Student: The target is a bacterial sulfurtransferase: MKLLNKLLIASAFSGLLVSSAFSAEATYNYVPISKGVKSIDMELNDEKFTIMRNQSKTNKISPLYETTFRGAPQPISLADGLETLGELEFIEYMKKAQTDENIAIIDSRKPGWFAKLRIPGAVNVPFTNFDEKDTAIEMMEDEMGVVQNDDGTLDFSKAKTLALYCNGYWCGQTPGMVKNAEFALLKMGYPVEKIKYYRGGMQAWTSLGFTVVGSGE

The starting design is a 68-residue minibinder: RIEAELFFLRDEFEDMVDLNYSEERFERFKRDALAHLRREFSDEEIDEIRRILREEMGDNPYARRFFD

The two are predicted to dock like this:
């Protein structure tokens, strides 16, 4: 990283003692995740990766997401008590999930999206699994800590906290899993306070230059 | 670029069936998506997208009506 003093070099030879806020040696040669956070090394779901912003001067947004409009936005809140996350909150759930098995980072998209480009460390649970009861229950048991009792009812006492995303603010796949599919999480009785909605999804994530994996198409 | 747009449109038309889109929701999508196509693609590219969608998604009730 270059020194914070690039501005000072220019100002020192002009005879200035102290310049304005620019004398704080702001270099802007590296774009951090947030103030004071350049990158975060993680291991999640057997993937090792570094969350950072792509620093390449030739960085381009994938054709899948470079378009500024894809349709009407989903509601900013999916249900009362269901938390909507920004990028920084979603990254915090990723960090917690590394050591807390009761947190799941879930990509709700159909598999073709997941294969092309995704957030590293996420588990793909396609929303279409919630169109049929048996596959919805299987996914809730396998990925979400739900247990089906002998009488067929569902036990949510150990249900995981879910941080869910799909393609962006316009994407219906997370809302489909959560509330709109035939056997959606809320219709099946999933605790609303354990569902977190990263509404920005892949479009916001890629627009902010954060780390992605996939075939790169 | 056409490939990415086709991937998106196929996916959306399938989702409309899976999620049982209302007529109002479909018409809003259609209006907005067509405006997007006119802004980002040439007439020739749009004709190619139309041809491919007709060929591949003729059974989808939303895809059939998208360019009507």

Where do they meet?

Tutor: The binder's first two helices face a target loop around Arg70, the aromatic Trp113, Phe127 and Trp170, and the positive Lys110 and Lys116. All structures and binding effects here are computed, not measured.

Student: What does D32G do in helix 2?

Tutor: It scores below the starting design, our baseline. Asp32 rests against target Phe69, and with glycine the binder has no reliable placement.

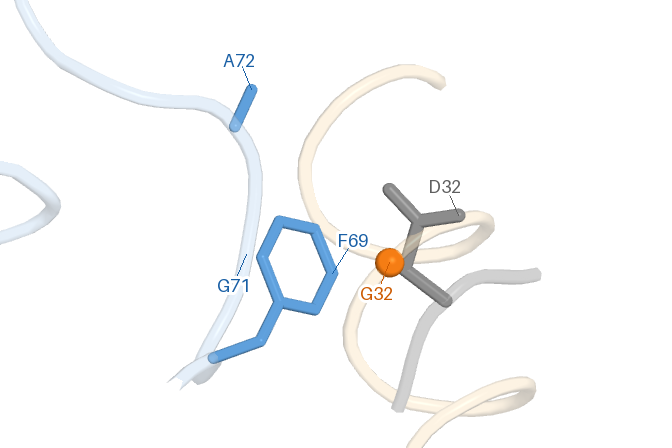
D32G beside target Phe69, Gly71 and Ala72, with the old side chain gray, the new orange and the target blue. In every panel, a dashed line is a polar contact in that particular model; the discussion ignores those that don't recur across predictions.

Student: And R1M+R28E?

Tutor: The pair underperforms badly in silico, leaving the complex uncertain. Binder Arg1, in a loop, has no steady partner, while Arg28 in helix 2 touches target Ala72. Neither substitution can be blamed separately.

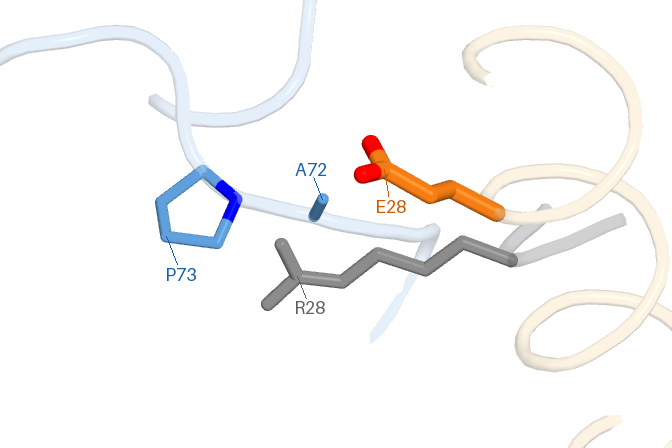
R28E near target Ala72 and Pro73.

Student: What about D11G+D32G?

Tutor: It scores far above the baseline and replaces it. In helix 1, Asp11 gives up a salt bridge to target Lys110 and hydrogen bonds to Lys110, Trp113 and Gln173, and both glycines only graze the target. Binder Glu12 now reaches target Trp113 and Trp170, and binder Asp15 hydrogen-bonds to Trp113. Binder Glu14 loses its Lys110 bridge, but Asp18 escapes the like charge of target Asp131. Since D32G alone hurts, D11G appears responsible, perhaps by letting the helix settle against Trp113.

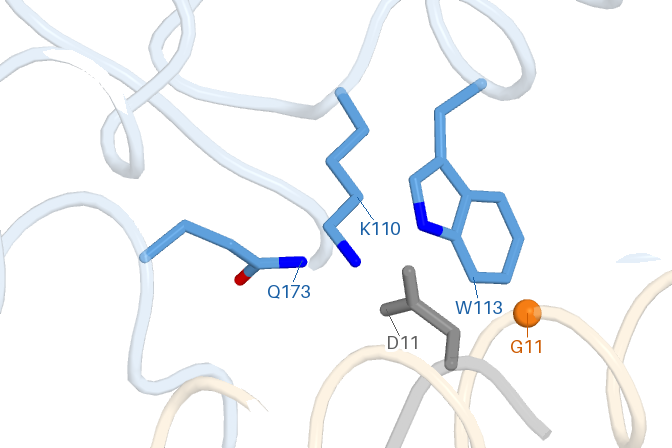
D11G with target Lys110, Trp113 and Gln173.

Student: How does A4K+F7T fare in helix 1?

Tutor: It falls far below the baseline, with no dependable docking. Ala4 touches target Pro63, and Phe7 lies against target Leu64, Trp113 and Lys116. Losing the ring or adding positive charge near Lys116 could each be costly.

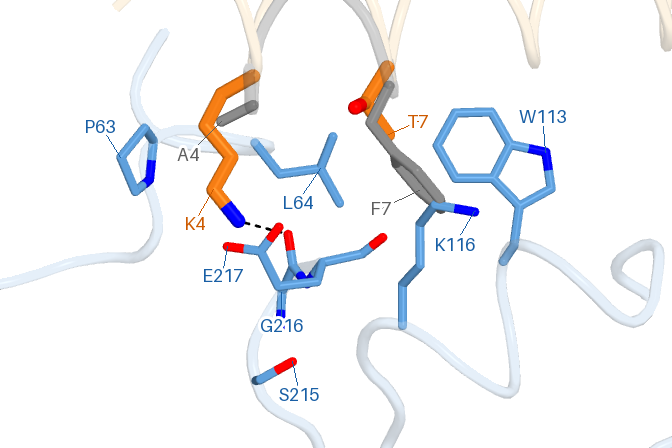
A4K+F7T among target Pro63, Leu64, Trp113 and Lys116.

Student: What happens with E12H?

Tutor: It underperforms heavily in silico. Histidine contacts target Trp113 and Trp170 but lacks glutamate's hydrogen bond to Trp170, and binder Asp15 loses its salt bridge to target Lys110. Ring contact apparently cannot replace those polar links.

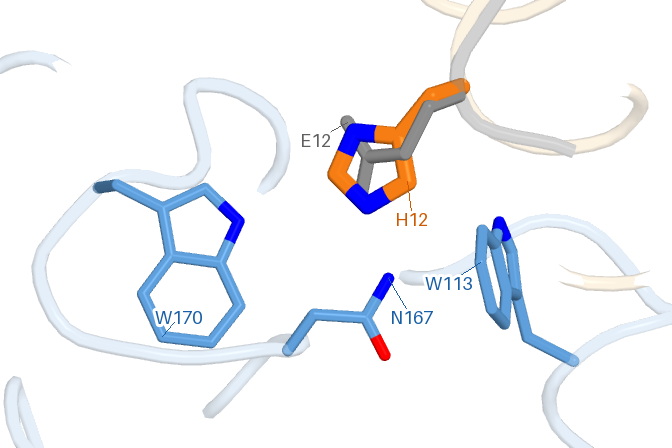
E12H beside target Trp113, Asn167 and Trp170.

Student: And D15F, one turn along?

Tutor: That scores far below the baseline, and no clear arrangement emerges. Asp15 pairs with target Lys110 and hydrogen-bonds to Trp113 and Gln173, roles a phenyl ring cannot fill.

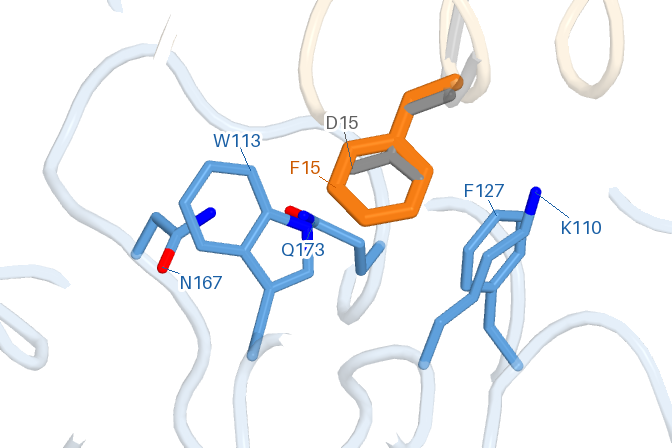
D15F laid onto the earlier design's pose, near target Lys110, Trp113 and Gln173.

Student: What does A4D give?

Tutor: It outperforms the baseline in silico and is carried forward. Asp4 keeps the contact with target Pro63 and adds a salt bridge to Lys116, the likely source of the gain.

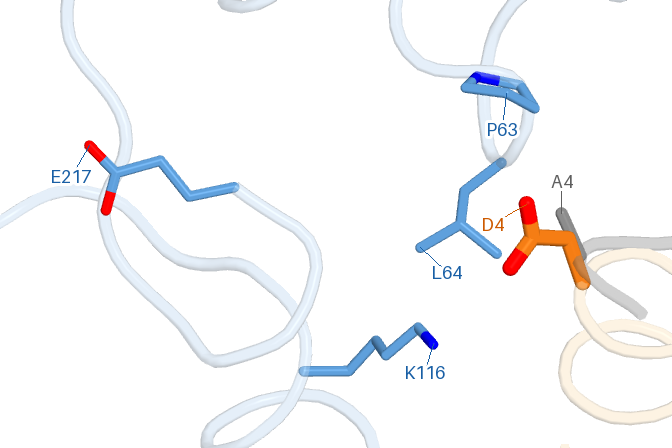
A4D with target Pro63, Leu64 and Lys116.

Student: How about R28E+A33M in helix 2?

Tutor: It scores about level, so the baseline stays. Glu28 touches target Ala72 just as arginine does. Met33 gains packing against target Arg70 while binder His36 loses it, possibly an even trade.

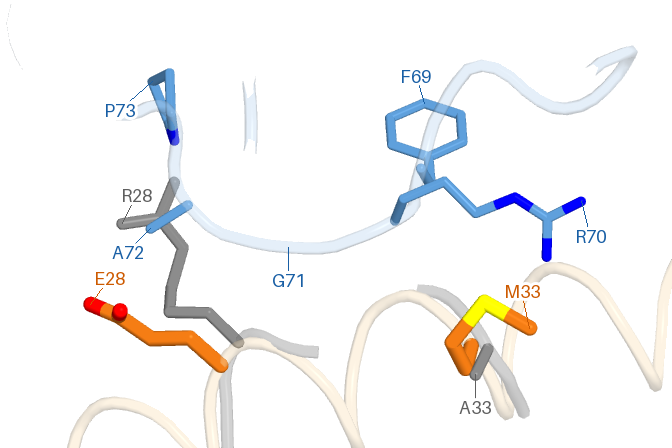
R28E+A33M along the target loop from Phe69 to Pro73.

Student: And F7M+R25E?

Tutor: This round scores far below the baseline. Met7 keeps phenylalanine's contacts with target Trp113 and Lys116 and adds Leu64. In helix 2, Glu25 loses arginine's hydrogen bond to the backbone of target Trp170. Either that loss or the missing ring could matter.

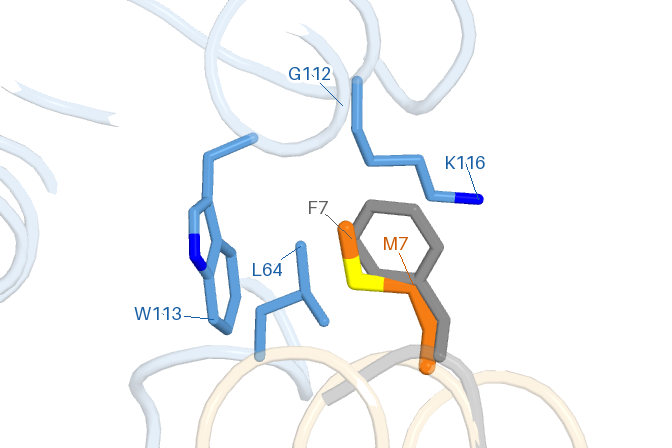
F7M against target Leu64, Gly112, Trp113 and Lys116.

Student: What comes of L19R+H36Q?

Tutor: It underperforms sharply in silico, without a trustworthy pose. Leu19 in helix 1 covers target Phe127 and Gly172, a patch that may suit a charge poorly. His36 in helix 2 contacts target Glu66, Thr67 and Arg70 and hydrogen-bonds to Thr67, so both helices have something to lose.

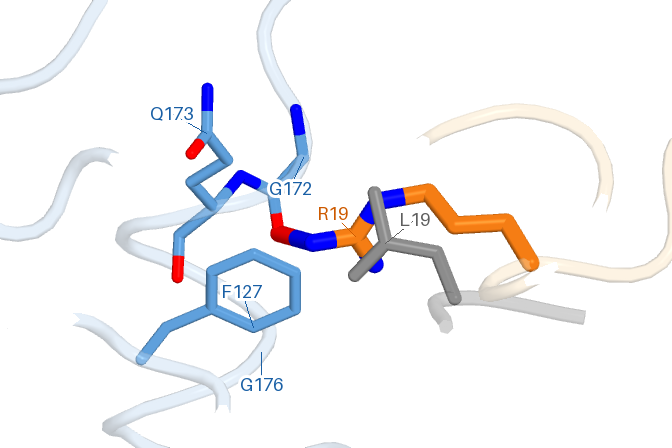
L19R near target Phe127, Gly172 and Gln173.

Student: And E5W+D18K, both in helix 1?

Tutor: They score far below the baseline, and the binder's position becomes unclear. Glu5 pairs with target Arg70, while Asp18 pairs with target Lys110 and touches Phe127 and Thr128. Removing two acids and facing lysine with lysine probably spoils the charge match.

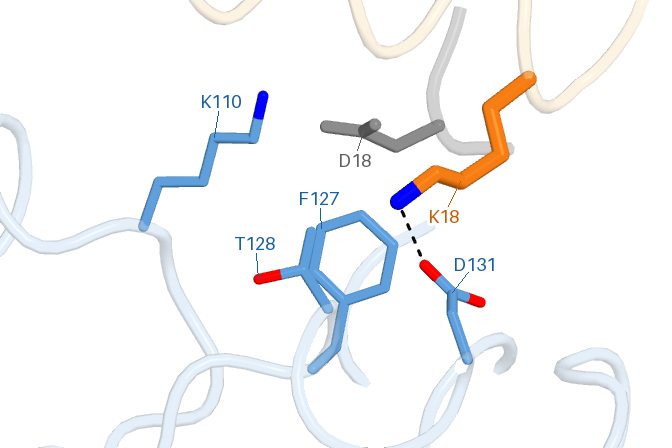
D18K with target Lys110, Phe127, Thr128 and Asp131.

Student: What about F8L+R28E+E40K+D47E?

Tutor: It outperforms the baseline in silico, and all four are kept. In helix 2, Lys40 turns a like-charge encounter with target Glu66 into a salt bridge. In helix 1, Leu8 retains target Arg70 and Trp113 but releases Trp170. Glu28 adds target Gly71, and position 47 in helix 3 still has no steady contact. Binder Glu12 swaps its Trp170 hydrogen bond for an Arg70 salt bridge, and binder His36 leaves Arg70. The charge reversal at 40 is a plausible cause, but nothing isolates it.

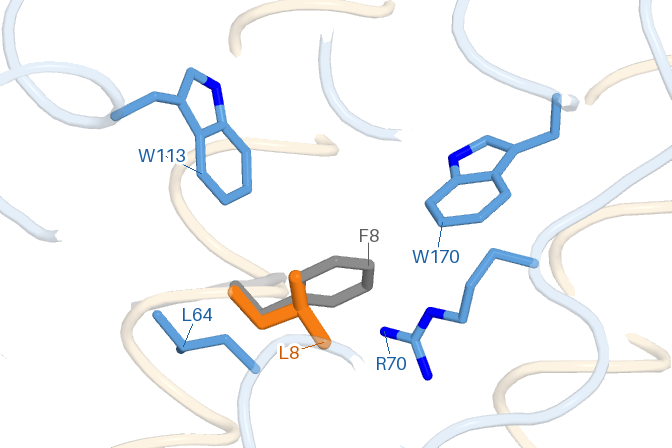
F8L among target Leu64, Arg70, Trp113 and Trp170.

Student: How does F7K+E12F+E28M+A33Q do?

Tutor: It lands far below the baseline, with no convincing complex. It removes Phe7's ring from target Leu64, Trp113 and Lys116, and Glu12's charge from target Arg70. Those losses may outweigh changing Glu28 and Ala33 along the target loop.

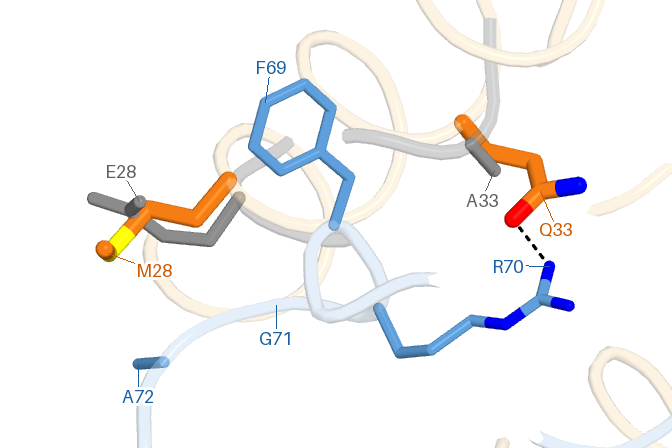
E28M+A33Q beside target Phe69, Arg70, Gly71 and Ala72.

Student: And G11D+E28Q+G32A+H36Y?

Tutor: In silico, it underperforms by a wide margin. Asp11 regains target Lys110, Ala32 meets target Phe69, and Tyr36 hydrogen-bonds to target Glu66, while Gln28 disengages. Binder Glu12 and Asp15 both lose their hold on target Trp113. That fits crowding at position 11, though four substitutions blur the cause.

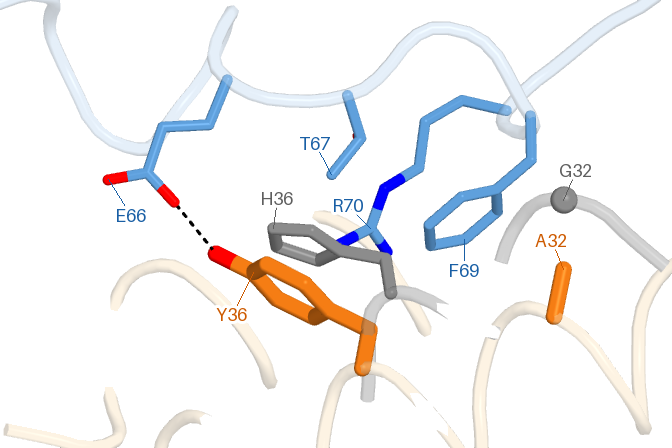
G32A+H36Y with target Glu66, Thr67, Phe69 and Arg70.

Student: What does G11I do alone?

Tutor: It scores far below the baseline. Isoleucine presses against target Gly112 and Trp113, where glycine only brushes the tryptophan. Binder Leu19 gains target Gln173, and binder Glu28 loses target Ala72. Added packing doesn't explain the drop, but both aspartate and isoleucine may occupy space the helix needs.

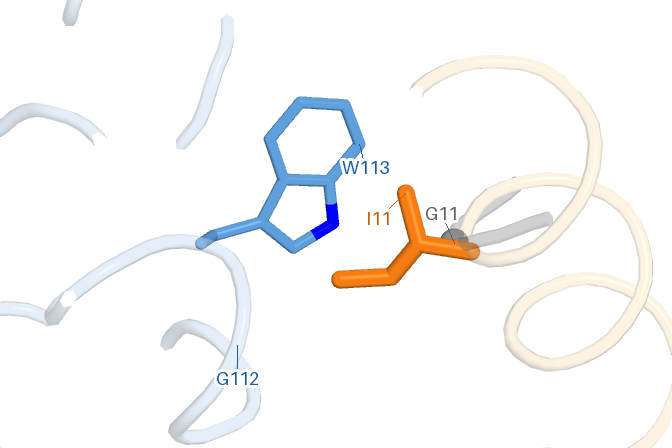
G11I next to target Gly112 and Trp113.

Student: And L8F+E12Q+R25E+H36Y?

Tutor: It roughly ties in silico and is not kept. Gln12 loses the salt bridge to target Arg70, and Glu25 loses hydrogen bonds to the target backbone at Ala72 and Trp170. Gains may offset these: Phe8 adds target Leu64 and Trp170, Tyr36 hydrogen-bonds to target Glu66, and binder Asp4 recovers a bridge to target Lys116 that the baseline now lacks.

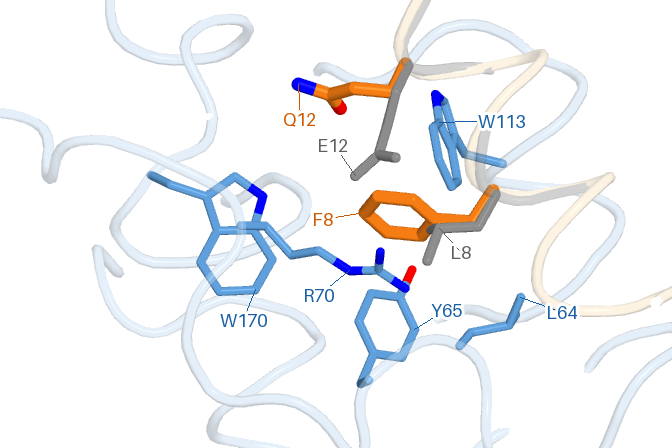
L8F+E12Q among target Leu64, Arg70, Trp113 and Trp170.

Student: What about L8T+L9D+D15F+R31A?

Tutor: It underperforms severely in silico, and its placement is unresolved. Binder Leu9 and Arg31 hardly reach the target, so the likelier costs are Asp15's polar network and Leu8's packing against target Arg70 and Trp113.

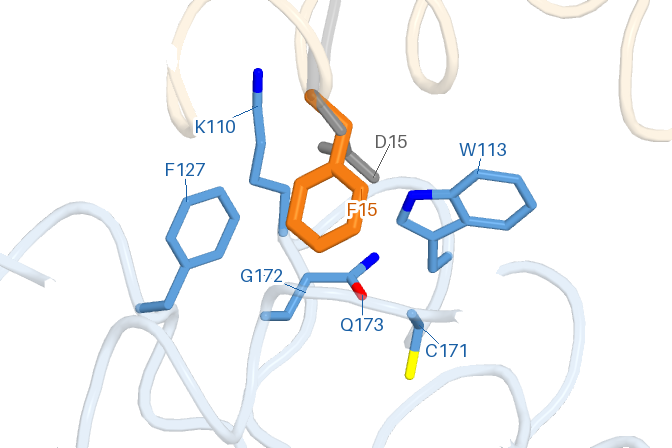
D15F laid onto the earlier design's pose, with target Lys110, Trp113, Phe127 and Gln173.

Student: Which design comes out best overall?

Tutor: The one carrying A4D+F8L+D11G+R28E+D32G+E40K+D47E, which scores far above the start and has a confidently predicted interface: RIEDELFLLRGEFEDMVDLNYSEERFEEFKRGALAHLRRKFSDEEIEEIRRILREEMGDNPYARRFFD

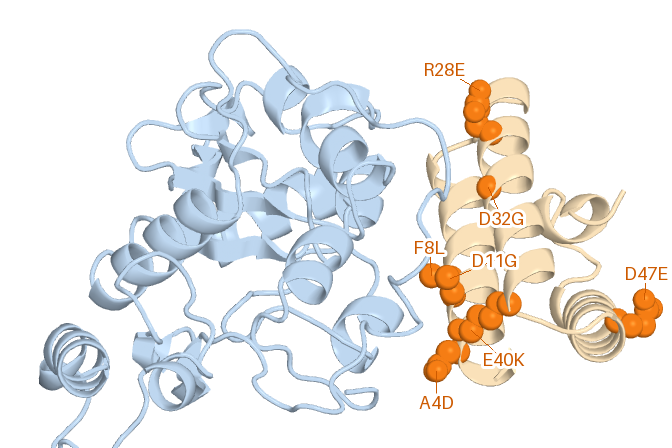
The final complex, with the target pale blue, the binder pale orange and side chains that differ from the start as orange spheres.

Student: So what does this target want from a binder?

Tutor: The predictions favor an acidic helix 1, with Glu5 and Glu12 facing target Arg70, Asp15 and Asp18 facing target Lys110, and Asp4 near target Lys116. They favor hydrophobic side chains at binder positions 7 and 8 around target Trp113 and at 19 against target Phe127, with glycine at 11 apparently leaving room.

On helix 2, the best model has Arg25 bonding to the target backbone, Glu28, Phe29 and His36 lining the target loop, and Lys40 pairing with target Glu66, though none is tested alone.

The clearest things to avoid are bulk at binder position 11 and rings replacing the acids at 12 and 15. Positive charges at 4, 7, 18 or 19 also look unfavorable, but appear only alongside other substitutions.